A surface that mixes carboxylates with exposed hydrophobic side chains poses a chemical problem: a binder must cover the nonpolar parts without stripping water from charges that it cannot pair. The UPF0235 protein D1222_01615, from Alphaproteobacteria, presented such a surface to an antibody Fv. All structures and binding outcomes described here were computed, and none was checked by experiment.

The target sequence: MRLSVRVTPNASADRIEDLTHDADGRPSLKVRVRAVPEKGKANVAVEALLAKALGLPKSAVKVVTGQASRTKGVDIETENGSAAARQIEEWMGDG

The starting Fv, numbered sequentially along each chain: VH: QVQLVQSGAEVKKPGASVKVSCKASGYVFAGDYYHWVRQAPGQGLEWMGRIILGFIDIKYAPRLQDRVTMTRDTSTSTVYMELSSLRSEDTAVYYCARIANFSDEDYWGQGTTVTVSS VL: DVVMTQSPLSLPVTLGQPASISCKSSQSLLYYNGYNYLHWFQQRPGQSPRRLIYKASDRDSGVPDRFSGSGSGTDFTLKISRVEAEDVGVYYCMQSVQKPYTFGQGTRLEIK

Predicted complex (target, then binder):
Amino acid sequence: MRLSVRVTPNASADRIEDLTHDADGRPSLKVRVRAVPEKGKANVAVEALLAKALGLPKSAVKVVTGQASRTKGVDIETENGSAAARQIEEWMGDG
Amino acid sequence: QVQLVQSGAEVKKPGASVKVSCKASGYVFAGDYYHWVRQAPGQGLEWMGRIILGFIDIKYAPRLQDRVTMTRDTSTSTVYMELSSLRSEDTAVYYCARIANFSDEDYWGQGTTVTVSS
Amino acid sequence: DVVMTQSPLSLPVTLGQPASISCKSSQSLLYYNGYNYLHWFQQRPGQSPRRLIYKASDRDSGVPDRFSGSGSGTDFTLKISRVEAEDVGVYYCMQSVQKPYTFGQGTRLEIK
């Protein structure tokens, strides 16, 4: 599965927040991390936060696009119908 | 196979606080959404807010946000709702519920009656 | 806040006959993902609420197929094809498209 994530680095806490939408209506999951915005550090923190929240090993979550951008594409390795897949549906469908 | 068990009934005076617990058992997932809903005597349902068990993402109804605090203890799979500065109009049955938009199951606690009277 | 208006508020029904409850919202409940975030709950006398229908038309597990939901946008309907004695209670619609989530006033279903 691929998830669009909007990242705020240098935050006071690691936290998953609400959805945001771009001008085309495309959703991104807002995420805050304490990590500095230097290349790699914020991405590792995002991967760790999402893996923990989804109950997955760290190796199942990888930033694959936007490594230097606040809007990142994140690949999540999980099976269809899994608890993690259902959680992603709930996050992206939270009204 | 999920059960939500709430703490017992409470009688409070105006100006006091109340804290209601809701313990989940069975299949409990860290990403589960827990809602608090109250119902005054003879009235309809009012959504108070929701919390996600495994990490902090809390949303409060704006009318209550200055008086309500929701917390959780992941080690015991328990969520809490605390309402301060109680008034007589806060007399209600308070429900916790696990509700999801993309699951065909919902679970409700038995309700906790809170009575606010002088 | 999204205002949810139910009609009728009182619904006496003969056993075995159909029943229909209307719910209208002050704003569209259609979300960006193509779903209508309108849900139906039943509260039997002395019991906690129970969801019957979610996302306008999806039946929850264990809910009899005599219950069906329909509608889109701002106009929604819950139907009971043949009312049974156990269906006595209050029925609420709820929206979850926008916080705070809001309920209709309730429709009391009674056997006449």
């Amino acid at each position: 599965m691929r998830l669009s994530v909007r990242v705020t680095p240098n935050a006071s806490a690691d936290r998953i927040e609400d959805l945001t939408h771009d001008a085309d209506g495309r959703p991104s999951l807002k995420v805050r991390v304490r990590a500095v915005p230097e290349k790699g550090k914020a991405n590792v923190a995002v991967e760790a936060l999402l893996a923990k929240a989804l109950g997955l090993p760290k190796s199942a979550v990888k930033v694959v696009t936007g490594q230097a951008s606040r809007t990142k594409g994140v690949d999540i390795e999980t099976e269809n119908g899994s608890a993690a897949a259902r959680q992603i549906e709930e996050w992206m469908g939270d009204g | 196979q999920v059960q939500l068990v709430q703490s017992g009934a409470e009688v409070k005076k105006p100006g006091a606080s109340v804290k209601v617990s809701c313990k989940a058992s069975g299949y409990v997932f860290a990403g589960d959404y827990y809602h608090w809903v109250r119902q005054a005597p003879g009235q309809g349902l009012e959504w108070m807010g929701r919390i996600i068990l495994g990490f902090i993402d809390i949303k409060y109804a704006p009318r209550l946000q200055d008086r309500v605090t929701m917390t959780r203890d992941t080690s015991t799979s328990t969520v809490y709702m605390e309402l301060s500065s109680l008034r007589s109009e806060d007399t209600a049955v308070y429900y916790c519920a696990r509700i999801a938009n993309f699951s065909d199951e919902d679970y409700w606690g038995q309700g906790t009656t809170v009575t606010v009277s002088s | 806040d999204v205002v949810m208006t139910q009609s009728p508020l009182s619904l006496p029904v003969t056993l075995g006959q159909p029943a229909s409850i209307s719910c209208k919202s002050s704003q569209s409940l259609l979300y960006y993902n193509g779903y209508n975030y309108l849900h139906w709950f039943q509260q039997r006398p002395g019991q906690s609420p129970r969801r019957l229908i979610y996302k306008a038309s999806d039946r929850d597990s264990g809910v009899p197929d005599r219950f069906s939901g329909s509608g889109s946008g701002t106009d929604f309907t819950l139907k009971i094809s043949r009312v049974e004695a156990e269906d006595v209670g209050v029925y609420y619609c709820m929206q979850s498209v926008q916080k705070p989530y809001t309920f209709g006033q309730g429709t009391r279903l009674e056997i006449k």

The site comprised the target's last helix, which carried Glu90 and Trp91, the tail ending in Asp94 and Gly95, and neighboring strands bearing Ile16 and Asp18. In the starting model, VH Phe55 lay against Ile16 and Trp91, while VH Arg50 and VL Lys99 formed salt bridges with Asp94. Each mutant was made from, and compared with, the best design so far, called the template.

When VH D57W was engineered into CDR-H2, the target was predicted to find the Fv a tighter partner. The aspartate had only grazed the target strand from Ile16 to Asp18. Tryptophan packed along it, hydrogen-bonded to the Glu17 backbone, and reached Leu29, Trp91 and Asp94. The gain probably came from covering nonpolar surface while removing a carboxylate from acidic surroundings. This mutant became the template.

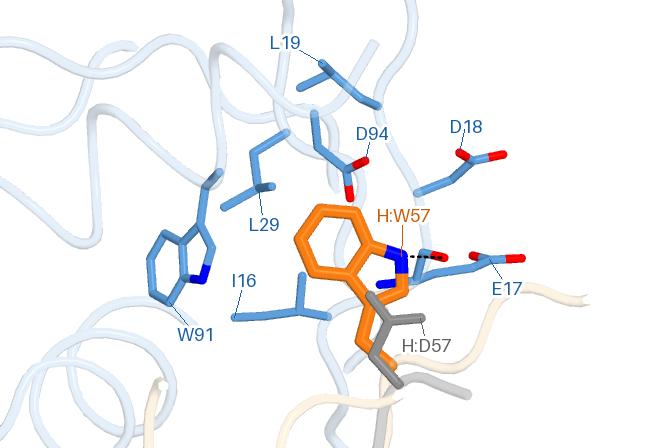
VH D57W, with the old side chain gray, the new one orange, and target residues including Ile16, Asp18 and Trp91 blue. In every panel, a dashed line is a polar contact in that particular model; the text counts only contacts that most of the models share.

For predicted binding, VH Y33P in CDR-H1 was harmful. Tyrosine had made glancing contact with target Gln87, Glu90, Trp91 and Asp94, whereas proline held none steadily. Because the lost contacts were light, proline may also have disturbed the loop's backbone. Tyrosine was retained.

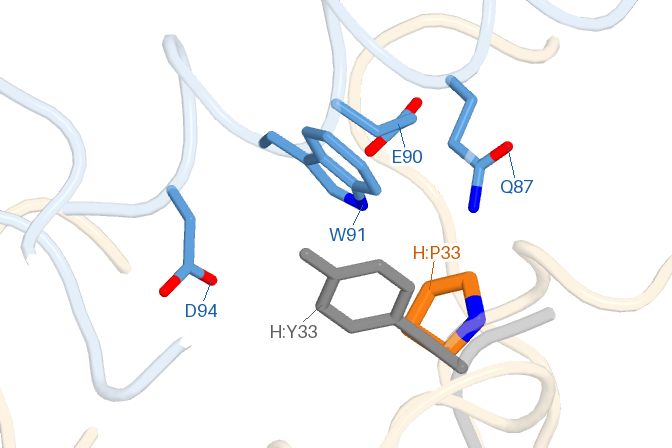
VH Y33P beside target Gln87, Glu90, Trp91 and Asp94.

Our calculations indicated that VH F29S with VH N101M favored complex formation. In CDR-H1, serine gave up a marginal contact with target Gln87. In CDR-H3, methionine kept the main-chain hydrogen bond to target Glu90 but lost asparagine's bond to the Gly93 backbone, while VH Phe102 now packed against Gly93. These contacts did not clearly explain the gain, and neither mutation could be credited alone. Both were carried forward.

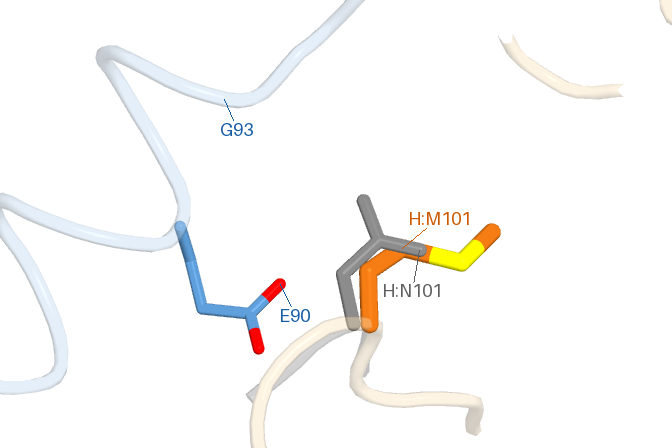
VH N101M with target Glu90 and Gly93.

Consider VH F102H, which neither raised nor lowered the predicted affinity. Histidine preserved the packing against target Glu89 and the main-chain bond to Glu90, but lost phenylalanine's packing against Glu90 and Gly93. That extra packing apparently contributed little. The template was unchanged.

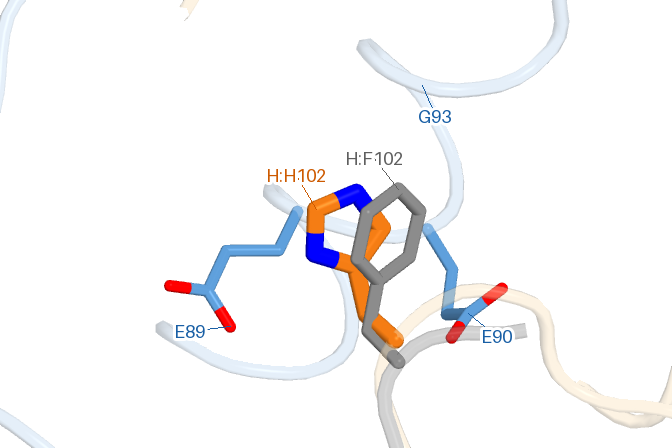
VH F102H with target Glu89, Glu90 and Gly93.

VL Y31N with VL Y32F, both in CDR-L1, made the modelled binding neither tighter nor looser. VL Tyr31 had hydrogen-bonded to target His21 and the Met92 backbone and rested against Gly93 and Gly95; asparagine made no lasting contact. VL Tyr32 had covered target Gly25 through Pro27, and phenylalanine kept only Pro27. A new hydrogen bond from VH Trp57 to target Asp18 may have offset these losses. Neither mutation was kept.

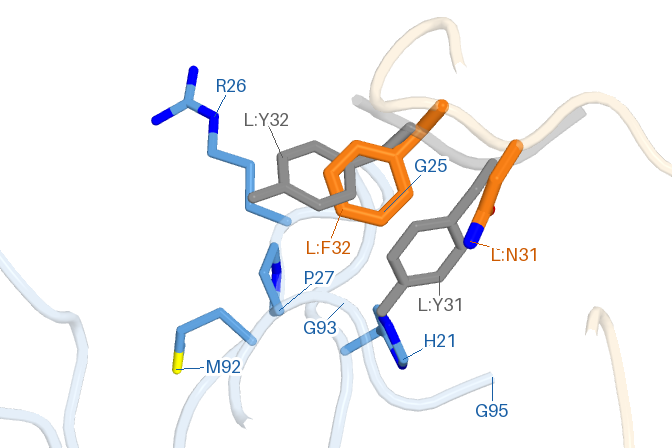
VL Y31N and Y32F with target residues including His21, Pro27 and Met92.

Relative to the template, VH F55H with VL K99R was predicted to disfavor complex formation strongly. Histidine still touched target Ala53 but lost Ile16 and Trp91, a nonpolar patch that a polar ring might suit poorly. Arginine, in CDR-L3, retained the positive charge yet lost lysine's salt bridge to target Asp94 and its hydrogen bond to the Gly95 backbone. Either change could have been responsible, and both were discarded.

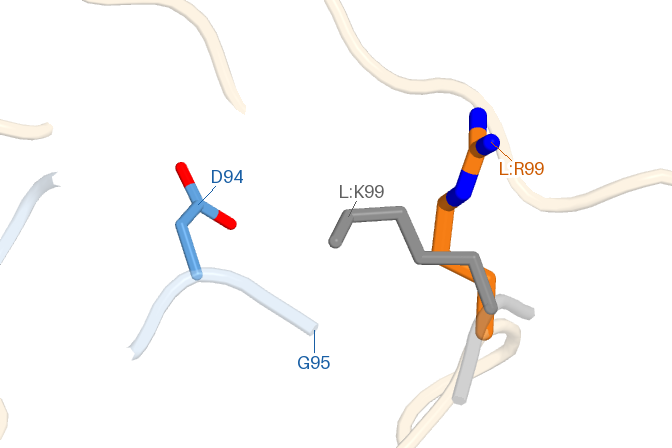
VL K99R with target Asp94 and Gly95.

With VH F55M and VL Y37L built in, the target was expected to find the Fv a tighter partner. Methionine gave up target Ala53 but, unlike histidine, kept Ile16 and Trp91, suggesting that nonpolar character mattered more here than a ring. Leucine lost tyrosine's hydrogen bond to the target Gly93 backbone and only brushed that residue. Meanwhile, VH Arg50 replaced VH Lys59 as the salt-bridge partner of target Asp18. The source of the gain could not be isolated, and both mutations entered the template.

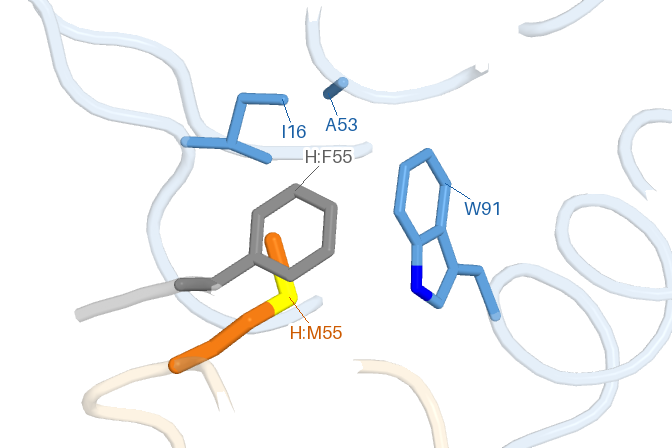
VH F55M with target Ile16, Ala53 and Trp91.

For computed binding, VL V97T in CDR-L3 was inconsequential. Valine and the similarly shaped threonine both scarcely reached target Gly95, so the new hydroxyl probably had little to act on. Valine stayed.

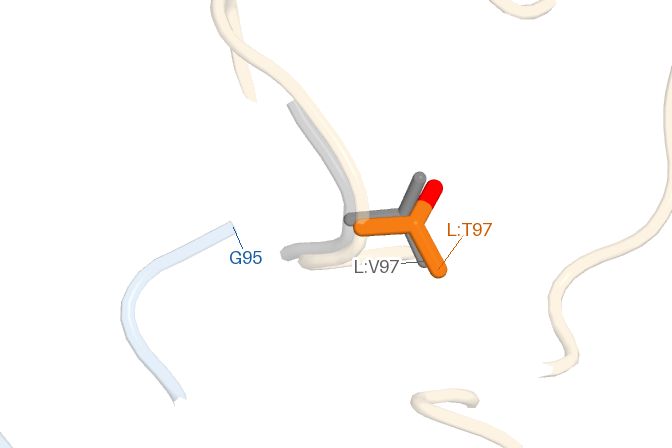
VL V97T beside target Gly95.

Our calculations indicated that VH F102P was neutral toward complex formation. Proline still packed against target Glu89 and Glu90, though not Gly93, and the main-chain bonds from VH positions 101 and 102 to Glu90 disappeared. Proline has no amide hydrogen to donate, so its tolerance suggested that these bonds were dispensable or that a stiffer loop compensated. Phenylalanine remained.

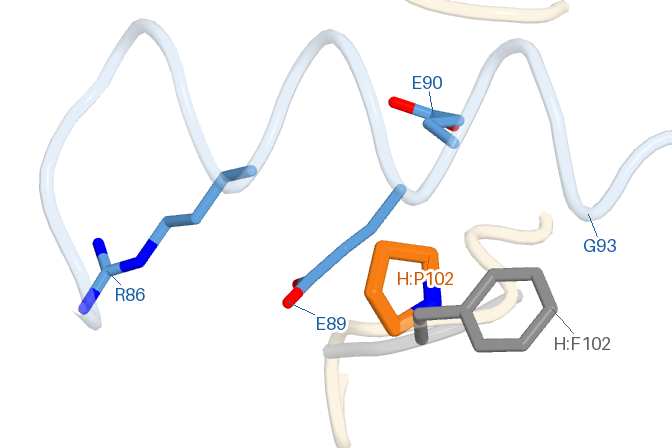
VH F102P with target Arg86, Glu89, Glu90 and Gly93.

Consider VH S103R in CDR-H3, which left the predicted affinity about where it was. Serine had hardly reached target Glu90. Arginine formed a salt bridge with it but also approached target Arg86, and repulsion may have cancelled the attraction. The mutation was not adopted.

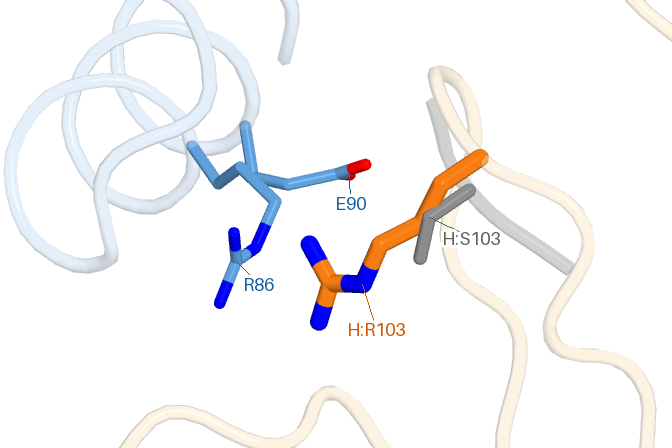
VH S103R with target Arg86 and Glu90.

VL S96D with VL K99H made the Fv a looser binder in the calculations. Aspartate, like serine, only skimmed target Gly93 and Gly95. Histidine hydrogen-bonded to target Asp94 and the Gly95 backbone, but lysine's salt bridge was gone. Together the mutations made CDR-L3 more negative beside an acidic tail, a plausible reason for the loss. The template stood.

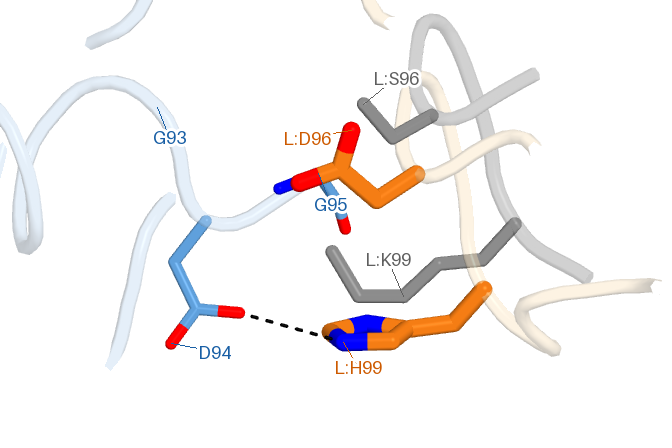
VL S96D and K99H with target Gly93, Asp94 and Gly95.

Relative to the template, VH W57D with VH M101N strongly disfavored the modelled complex. Both restored starting residues. Asparagine kept the main-chain bond to target Glu90, but aspartate exchanged tryptophan's broad packing for a negative charge near target Asp18 and Asp94, and the Fv shifted on its site. Given the earlier result for D57W alone, position 57 probably accounted for much of the loss. Neither reversion was kept.

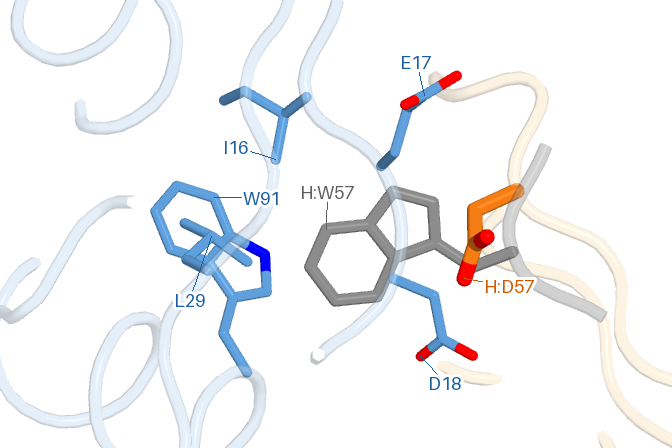
VH W57D with target Ile16, Glu17, Asp18, Leu29 and Trp91.

When VL Y31R and VL Y32D were introduced, the target was predicted to find the Fv a looser partner. Arginine bonded to the target Gly93 backbone but lost tyrosine's packing and its bonds to His21 and Met92. Aspartate abandoned target Arg26 and Pro27. Since the earlier asparagine and phenylalanine pair had been tolerated, losing the ring against Pro27, or adding charges here, may have been the cause. Both tyrosines stayed.

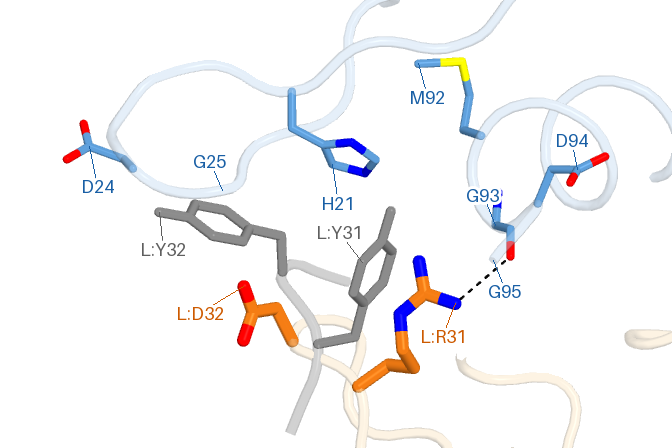
VL Y31R and Y32D with target residues including His21, Asp24, Gly25 and Gly93.

For predicted binding, VL Y101G in CDR-L3 made little difference. Tyrosine's hydrogen bond to target Asp94 vanished, and glycine offered no steady contact in its place. New contacts, including VH Gly31 with target Gln87 and VH Tyr33 with target Trp91, may have compensated. The template kept its tyrosine.

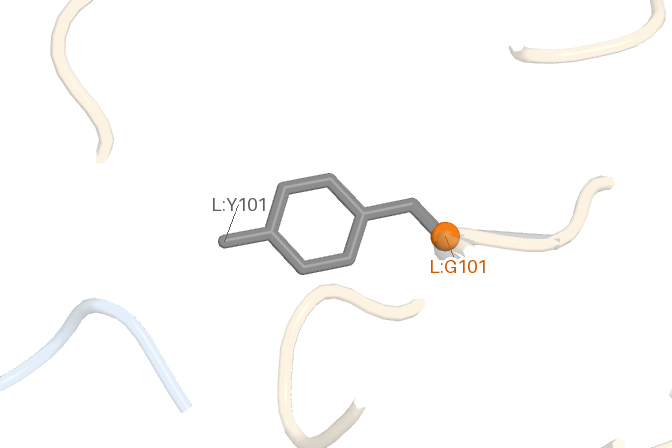
VL Y101G, with the old binder laid onto the new pose and no target residue near enough to draw.

VL Y32E with VL K99N was computed to make the Fv a far looser binder. The mutations removed the ring that lay against target Arg26 and Pro27 and the charge that paired with Asp94. The mutant could not be placed reliably on the target, so its contacts were unknown, although either loss could have contributed. It was set aside.

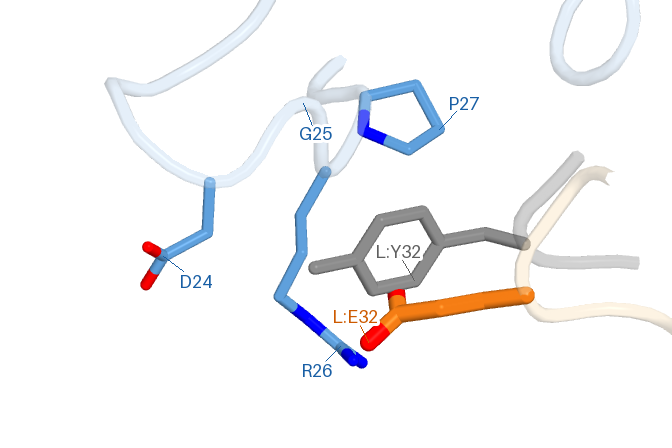
VL Y32E, laid onto the template's pose, with target Asp24, Gly25, Arg26 and Pro27.

Relative to the template, VH R50H with VL S96E was predicted to disfavor complex formation greatly. VH Arg50, in CDR-H2, had bridged target Asp18 and Asp94, while VL Ser96 lay at the edge of the target's tail. No dependable binding geometry emerged, but removing a positive charge and adding a negative one presumably suited this acidic site poorly. The template was retained.

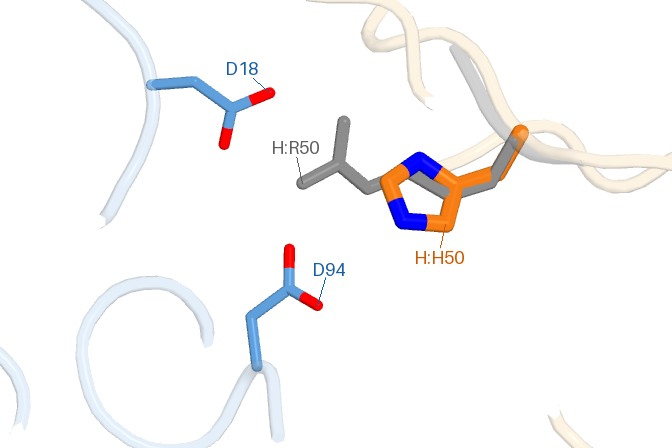
VH R50H, laid onto the template's pose, with target Asp18 and Asp94.

The best design therefore carried VH F29S, F55M, D57W and N101M together with VL Y37L. Its interface was modelled with confidence, and its predicted binding was far better than that of the starting Fv.

The final sequence: VH: QVQLVQSGAEVKKPGASVKVSCKASGYVSAGDYYHWVRQAPGQGLEWMGRIILGMIWIKYAPRLQDRVTMTRDTSTSTVYMELSSLRSEDTAVYYCARIAMFSDEDYWGQGTTVTVSS VL: DVVMTQSPLSLPVTLGQPASISCKSSQSLLYYNGYNLLHWFQQRPGQSPRRLIYKASDRDSGVPDRFSGSGSGTDFTLKISRVEAEDVGVYYCMQSVQKPYTFGQGTRLEIK

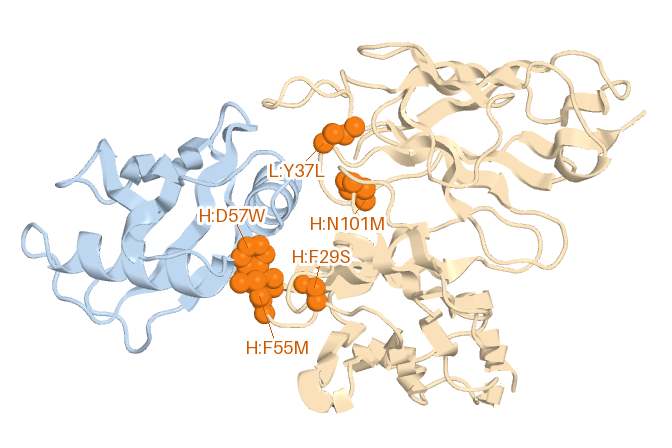
The final complex, with the target pale blue, the binder pale orange, and side chains that differ from the start as orange spheres.

The predictions favored, most clearly, a large aromatic side chain at VH 57, spanning the target's Ile16 strand and Trp91, with a nonpolar neighbor at VH 55. They also favored keeping arginine at VH 50, paired with target Asp18 and Asp94, lysine at VL 99, paired with Asp94, and an aromatic ring at VL 32 against target Pro27. Of these positions, only VH 57 was tested alone. VH 102 and 103 and VL 97 and 101 tolerated the substitutions tried, and neither an added salt bridge nor a lost hydrogen bond reliably changed the outcome. The choices to avoid were proline at VH 33 and, judging from paired mutations, histidine at VH 55 and new carboxylates facing the site: every mutant that placed one at VH 57, VL 32 or VL 96 was predicted to bind less well.